Student: A tryptophan sits among the helices at this site on Mytilus profilin, an actin-binding protein. We start from two sequences.

Target: MATVGETPVSYDNSMDVSRIGNTSLQEECLLKLWNEYITESLIESTPCEIGIYEWKNNRTIVTTKKFKISAEELDHIKDGMECPNIVYRKGVTVDGYHYNVQVADGKYGIYARTLDKGCTVCKTFSMLIIATNGNGVKSSKCNEEIMKLGDYLQRLGL

Starting minibinder: SKLEQILTIRALFADTPDEERRDELIEQGINIAQAAHRAGDVTALAAAIPFFLKNRRRVQRYLRRRRRRR

Computed backbone of the complex, before any changes:
């Protein structure tokens, strides 16, 4: 919205870039810039798909192009962030792929994996960062980089 | 709007060669992003985060300086 504030950036996901106006154009430019920056700075060294969500309301802040998660998958992850036993018992699922939890600390992070894929969840003060990596990438390296991103955002007060 | 403020700071930052002015713009950007966080303004946050990632060294310097004063 106006900046965006009086917005009307009200959309479903399929329509968010179709909104015409200063606010919609700014959002489109920012999402493009964000995806390019993540690709250059984070994904090139640790290829992964990332989604960042507002903790309180699950609003999407940004995702990479291929990142997908259902509302049910996201809610299960949030439950596991607060109560690790839920995800230790059931694992986590992102885009239909299931990961067995290796670590869930009940506060800031979940590290999960399957044979050749990994999933990292990191919570900041206001955001939930979810990343998945495929084979050809060490899941522990992806976890390290995502937790560093979360720490940086927390140091910013975010 | 906080989105407009972030975009303005980014433009000013790109245009100035003065290192002290750049540090002031970083501080302003951080303050606006923290206000956006308190207000739940996800669009402003999405705009601010890439700017901070690009300028990580200055941001970290600001955070060390702020910690010493407070």
């Amino acid at each position: 919205m106006a900046t965006v504030g009086e917005t009307p950036v009200s959309y479903d996901n399929s329509m968010d870039v179709s909104r015409i106006g200063n606010t919609s154009l700014q959002e489109e430019c920012l999402l493009k810039l964000w995806n390019e920056y993540i690709t250059e700075s984070l994904i090139e060294s640790t290829p992964c798909e990332i989604g960042i969500y507002e903790w309180k309301n699950n609003r999407t802040i940004v995702t990479t192009k291929k990142f997908k998660i259902s509302a049910e998958e996201l809610d299960h992850i949030k439950d596991g962030m607060e109560c690790p036993n839920i995800v230790y018992r059931k694992g986590v699922t992102v885009d239909g792929y299931h990961y067995n939890v290796q670590v869930a600390d009940g506060k800031y992070g979940i590290y999960a994996r399957t044979l050749d894929k990994g999933c990292t969840v990191c919570k900041t003060f206001s955001m939930l960062i979810i990343a998945t990596n495929g084979n050809g990438v060490k899941s522990s390296k992806c976890n390290e980089e995502i937790m560093k991103l979360g720490d940086y955002l927390q140091r910013l007060g975010l | 709007s906080k989105l407009e403020q972030i975009l303005t700071i980014r433009a000013l930052f790109a245009d100035t060669p003065d290192e002290e002015r750049r540090d002031e713009l970083i501080e302003q950007g951080i303050n606006i992003a923290q206000a956006a966080h308190r207000a739940g303004d996800v669009t402003a946050l999405a705009a601010a985060i890439p700017f901070f990632l690009k300028n990580r060294r200055r941001v970290q310097r600001y955070l060390r300086r702020r910690r010493r004063r407070r």

Tutor: Every structure and binding effect we discuss is inferred by computation, not observed. That tryptophan is target W34. Each candidate makes changes to the binder and is compared with the template, the best design so far.

Student: What does P50F do?

Tutor: It is predicted to be strongly beneficial, and becomes the template. The proline, in binder helix 3, touches only target W34, whereas phenylalanine reaches L33, W34 and Y37. A broad nonpolar ring probably suits this patch, and removing proline may also steady the helix.

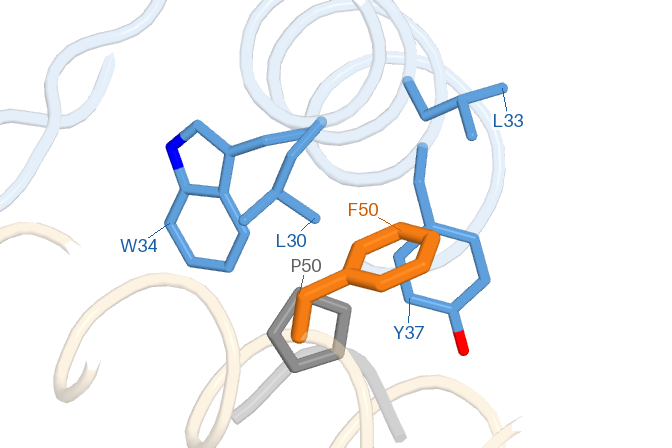
P50F beside target L30, L33, W34 and Y37, with the old side chain gray, the new one orange and target residues blue. Dashes in these pictures mark polar contacts in a single prediction; only those that persist from model to model count as bonds in the text.

Student: What about T43Y+R56V+R66V?

Tutor: Predicted affinity is much lower. In helix 3, Y43 adds contact with target L30, but V56 cannot make arginine's hydrogen bond to the backbone of target K148. That loss may contribute, though the changes cannot be separated.

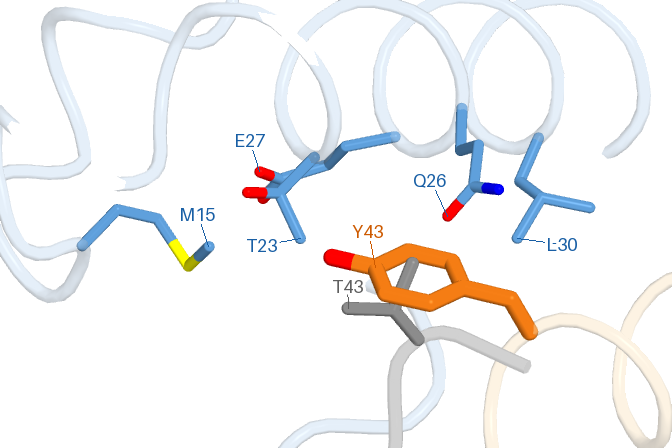
T43Y near target Q26, E27 and L30.

Student: And A47S+F50Y+F52Q+L53A?

Tutor: This is expected to reduce affinity sharply, and the binder can no longer be placed reliably. In the template, binder F52 and L53 cover target Y152 and nearby hydrophobic residues. Polar or smaller replacements plausibly leave that surface uncovered.

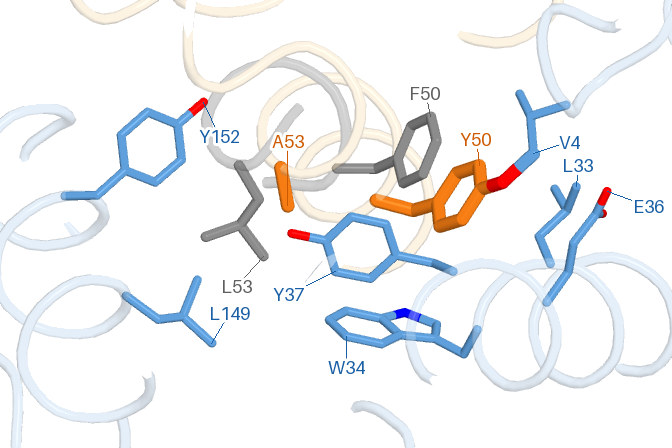
F50Y and L53A with target W34, Y37, L149 and Y152.

Student: How does V59Y fare alone?

Tutor: It is predicted to be severely deleterious, leaving the binding arrangement uncertain. The valine, late in helix 3, rests against target Y152, where there may be no room for another ring.

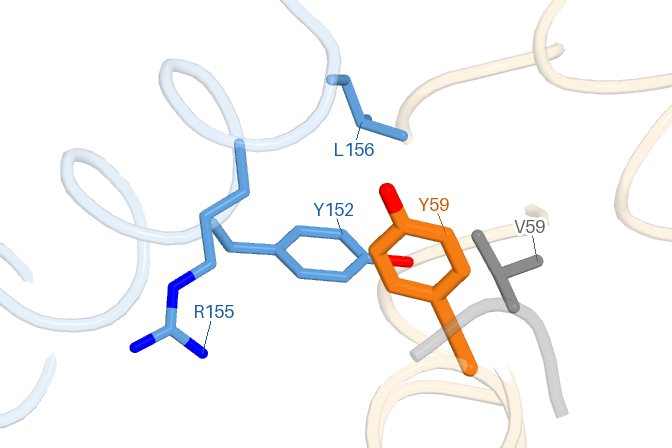
V59Y beside target Y152, R155 and L156.

Student: Suppose we make E4Y+A33G+F52Y?

Tutor: Predicted affinity falls a long way. Binder Y52 keeps its predecessor's contacts and adds target L158, while position 4 stays off the interface. G33 gives up alanine's contact with target L158 and may loosen helix 2, but the cause is unclear.

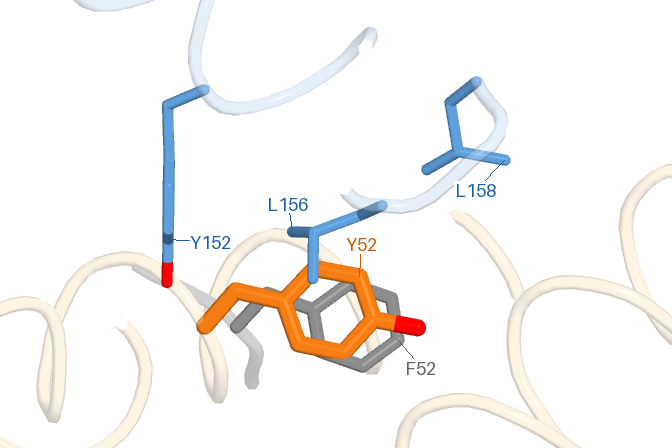
F52Y with target Y152, L156 and L158.

Student: What happens with L3W+I49V+F50Y+Q60H?

Tutor: A large reduction in affinity is expected. Binder V49 and H60 keep the same partners, and W3 reaches target Q26, but Y50 loses target Y37. The added hydroxyl may fit this patch poorly.

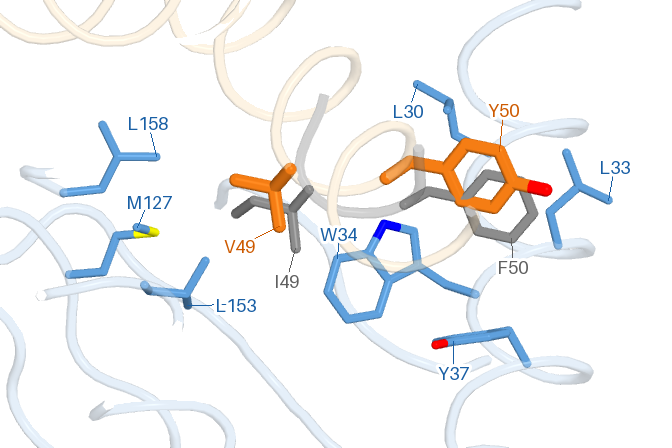
I49V and F50Y near target L33, W34, Y37 and M127.

Student: And E4R+L7M+F50Q?

Tutor: That is predicted to be deleterious. Binder positions 4 and 7 make no lasting contact before or after. Q50 keeps the ring's partners and adds a hydrogen bond to target L33's backbone, so perhaps a polar amide simply covers them less well.

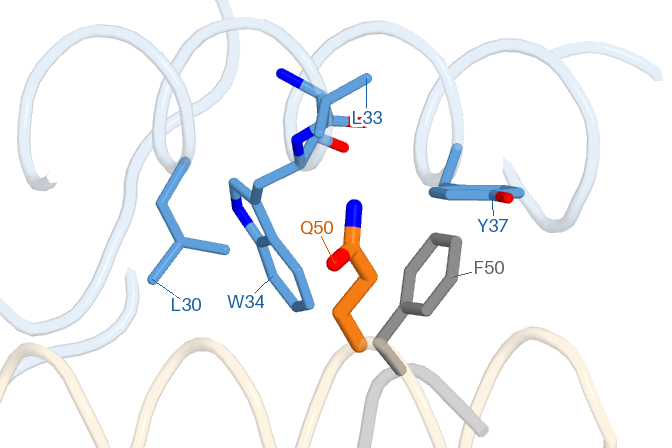
F50Q against target L30, L33, W34 and Y37.

Student: What of V42Y+I49L+F52W+R56V?

Tutor: Predicted affinity is far lower, and no dependable model of the complex emerges. Binder V42 normally sits against target E54, R59 and I61. Crowding there or at binder position 52 is possible, but there are no new contacts to judge by.

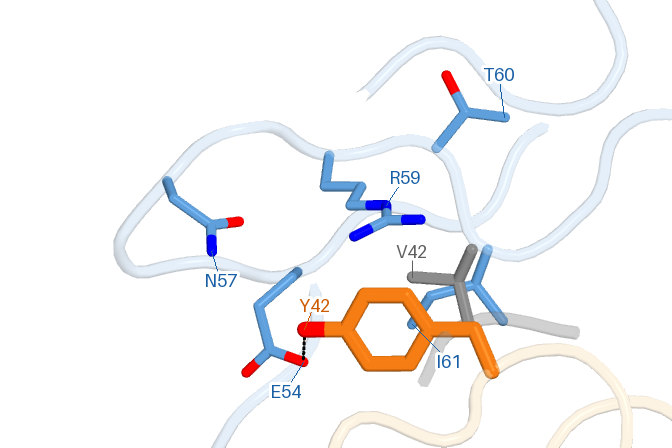
V42Y near target E54, R59 and I61.

Student: How about L3F+A46R+F52L+L53I?

Tutor: It is expected to enhance affinity, and all four changes enter the template. In helix 1, F3 spreads over target T23, Q26, E27 and L30, where leucine only grazed L30. In helix 3, R46 adds a hydrogen bond to target I61's backbone, which alanine's side chain cannot offer. L52 keeps its backbone bond to target Y152, and I53 trades target Y37 and Y152 for L153. No single change can claim the gain.

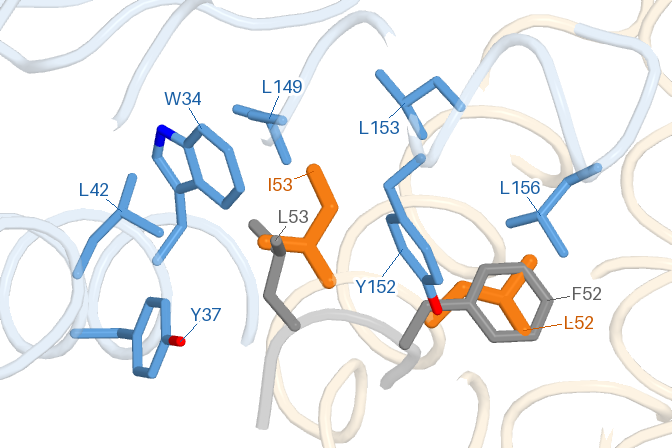
L53I and F52L among target W34, L149, Y152, L153 and L156.

Student: From there, what does F3W+R46M+F50Q do?

Tutor: It is predicted to be highly deleterious, and the binder shifts. W3 only brushes the target, M46 loses the bond to target I61, and Q50 loses target L30 and Y37. Any of these could matter.

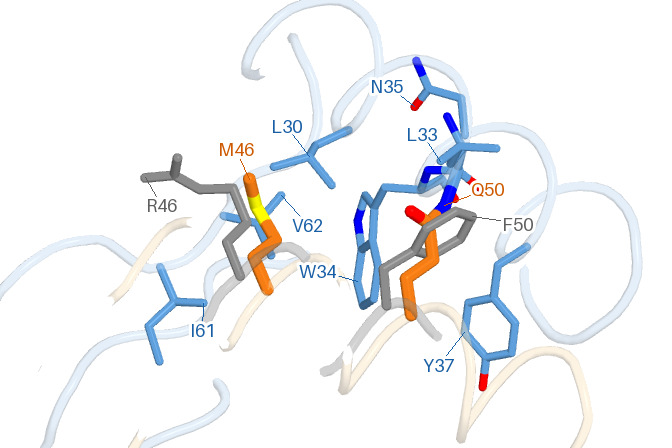
F50Q and R46M near target L30, W34, Y37 and I61.

Student: And R10Q+A11G+A33Q+Q34A?

Tutor: Predicted affinity is about the same, so the template stays. Binder position 10 loses its hydrogen bonds to the backbone of target N13 and M15, suggesting they are dispensable. In helix 2, Q33 takes over Q34's bond to target L156.

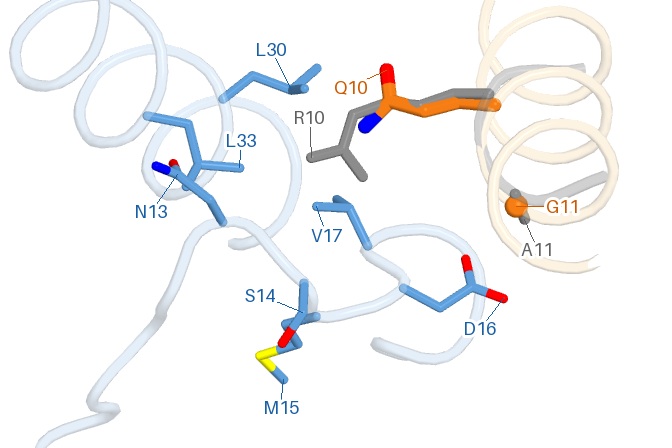
R10Q and A11G beside target N13, M15 and D16.

Student: What about L7R+A11H+F50N?

Tutor: Affinity is expected to drop steeply. The binder moves, and none of the three new residues holds a contact. Binder L7 had lain against target V17, S18, Q26 and L30, so two nonpolar contact points are lost together.

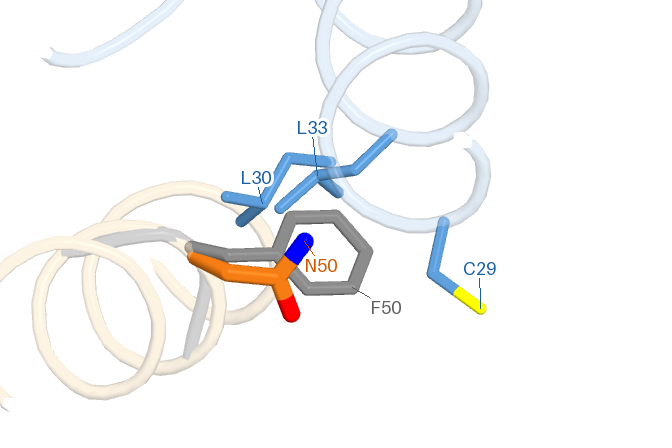
F50N near target C29, L30 and L33, with the old binder superimposed on the new pose.

Student: And R10L+Q34W+K54V+Q60K?

Tutor: The set is predicted to be neutral and is not kept. Binder W34 adds packing against target L156 and L158, while L10 gives up arginine's hydrogen bonds and V54 loses target N13. Gains and losses may cancel.

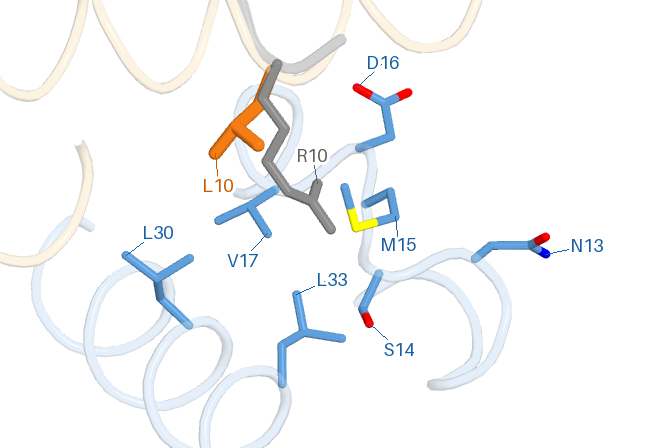
R10L near target N13, M15 and L30.

Student: What does Q60L do by itself?

Tutor: Predicted affinity hardly moves, and the template stands. Both side chains lean on target Y152, so extra hydrophobicity seems to add little here.

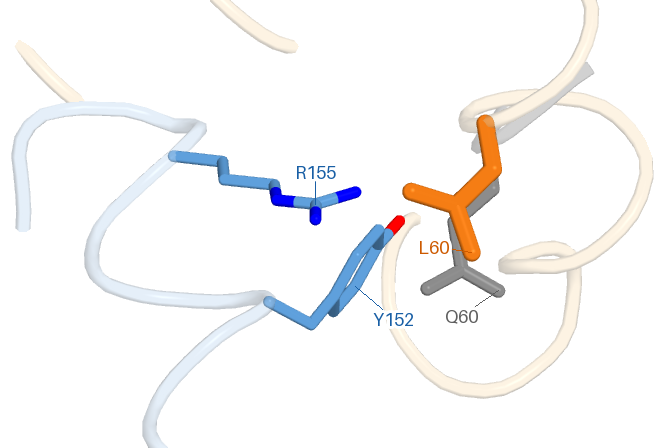
Q60L beside target Y152 and R155.

Student: How does R10M+V42I+I49A fare?

Tutor: It is predicted to be beneficial, and becomes the template. Binder M10 swaps hydrogen bonds for a light touch on target L30, I42 adds target E54 alongside R59, and A49 only skims target W34 and M127. Binder R46 gains a bond to target T60's backbone. The smaller residue at 49 might let helix 3 settle, but that is untested alone.

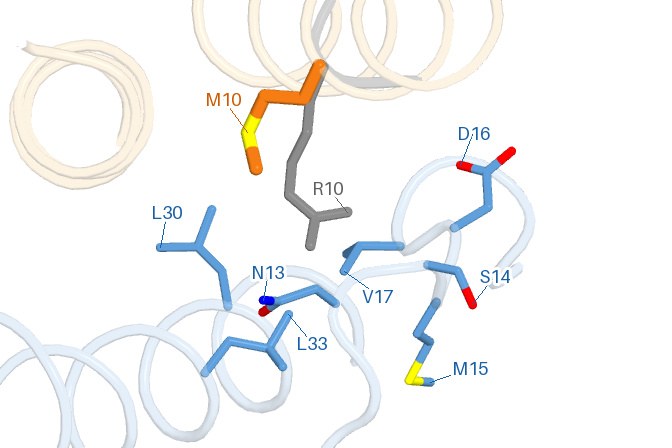
R10M near target N13, M15, L30 and L33.

Student: What about H37N+L52A+I53Y+V59Q?

Tutor: Predicted affinity is far lower, with no trustworthy placement of the binder. In the template, L52, I53 and V59 form a nonpolar face against target W34, L149, Y152, L153 and L156. Shrinking one, enlarging another and making the third polar probably spoils the fit.

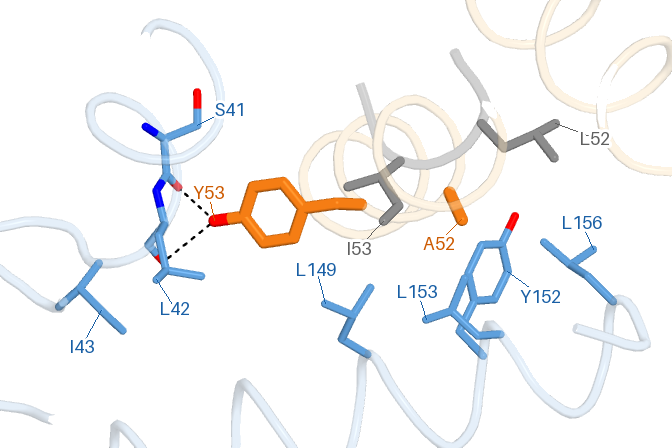
I53Y and L52A among target L149, Y152, L153 and L156.

Student: And L7V+I53V+Q60E?

Tutor: That is predicted to be neutral, leaving the template in place. The valines are smaller but still nonpolar: V7 keeps target V17 and S18, and V53 keeps target W34 and L149. Binder E60 forms a salt bridge with target R155, without a net gain for the set.

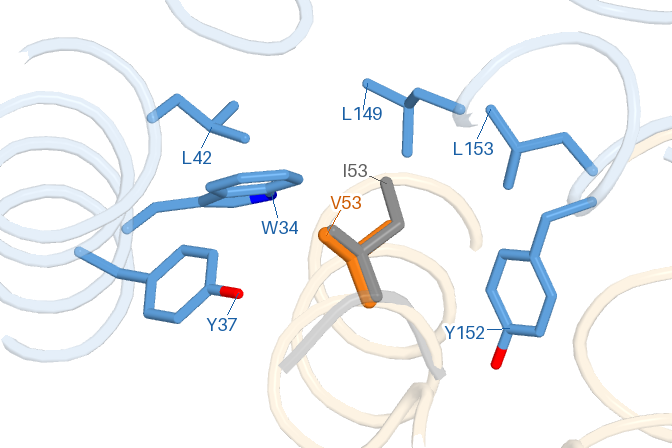
I53V with target W34, Y37, L149 and L153.

Student: What happens with R46Y?

Tutor: It is expected to reduce affinity greatly. Tyrosine lies against target L30, W34, I61 and V62, but arginine's hydrogen bonds, including those to the backbone of target T60 and I61, disappear. A flexible donor apparently suits this strand edge better than a rigid ring.

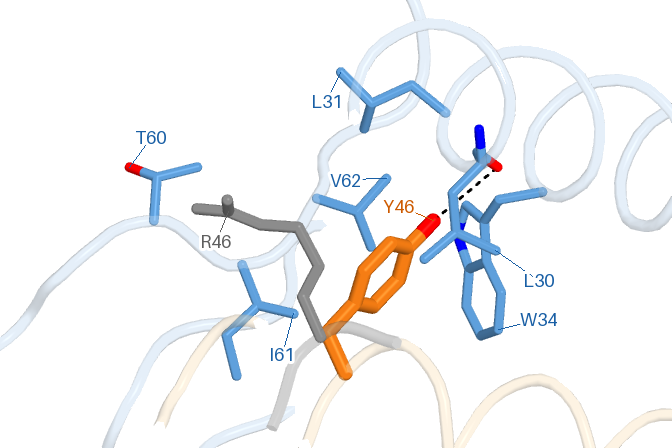
R46Y near target W34, T60, I61 and V62.

Student: And I42L+R46Y+I53M?

Tutor: Predicted affinity is again much lower. Binder L42 keeps its partners and M53 adds target Y37, but Y46 lacks the same hydrogen bonds. R46Y alone could account for the drop.

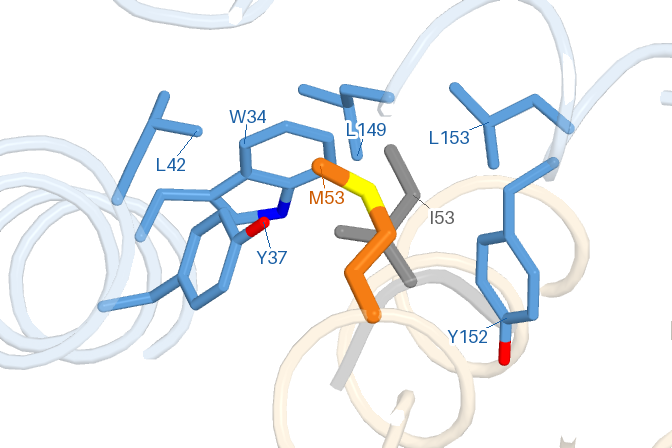
I53M among target W34, Y37, L149 and L153.

Student: Which design is best overall?

Tutor: The template carrying P50F, L3F+A46R+F52L+L53I and R10M+V42I+I49A. Its predicted affinity is far higher than the starting design's, and its interface is modelled with confidence.

Final binder: SKFEQILTIMALFADTPDEERRDELIEQGINIAQAAHRAGDITALRAAAFFLIKNRRRVQRYLRRRRRRR

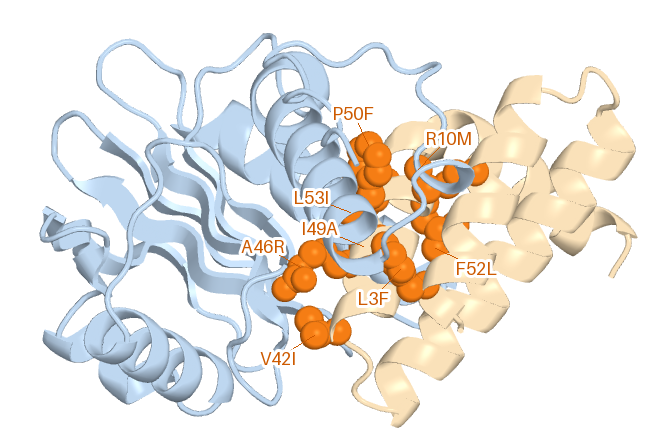
The final complex, with the target pale blue, the binder pale orange and side chains that differ from the start as orange spheres.

Student: So what does this target want?

Tutor: The predictions favor an interface carried by binder helix 3. Phenylalanine at 50 covers target L30, L33, W34 and Y37, and arginine at 46 bonds to the backbone of target T60 and I61. Those two have the clearest support, along with keeping 59 compact against target Y152.

Evidence from combined changes favors moderate aliphatic side chains at binder 42, 52 and 53, with alanine sufficient at 49. It also favors phenylalanine at 3 and a nonpolar residue at 7, near target Q26 and V17 respectively. Binder positions 10, 34 and 60 appear tolerant.

The predictions argue against tyrosine at binder 46 or 59 and, less directly, against polar residues at 50 or bulky rings at 42 and 53.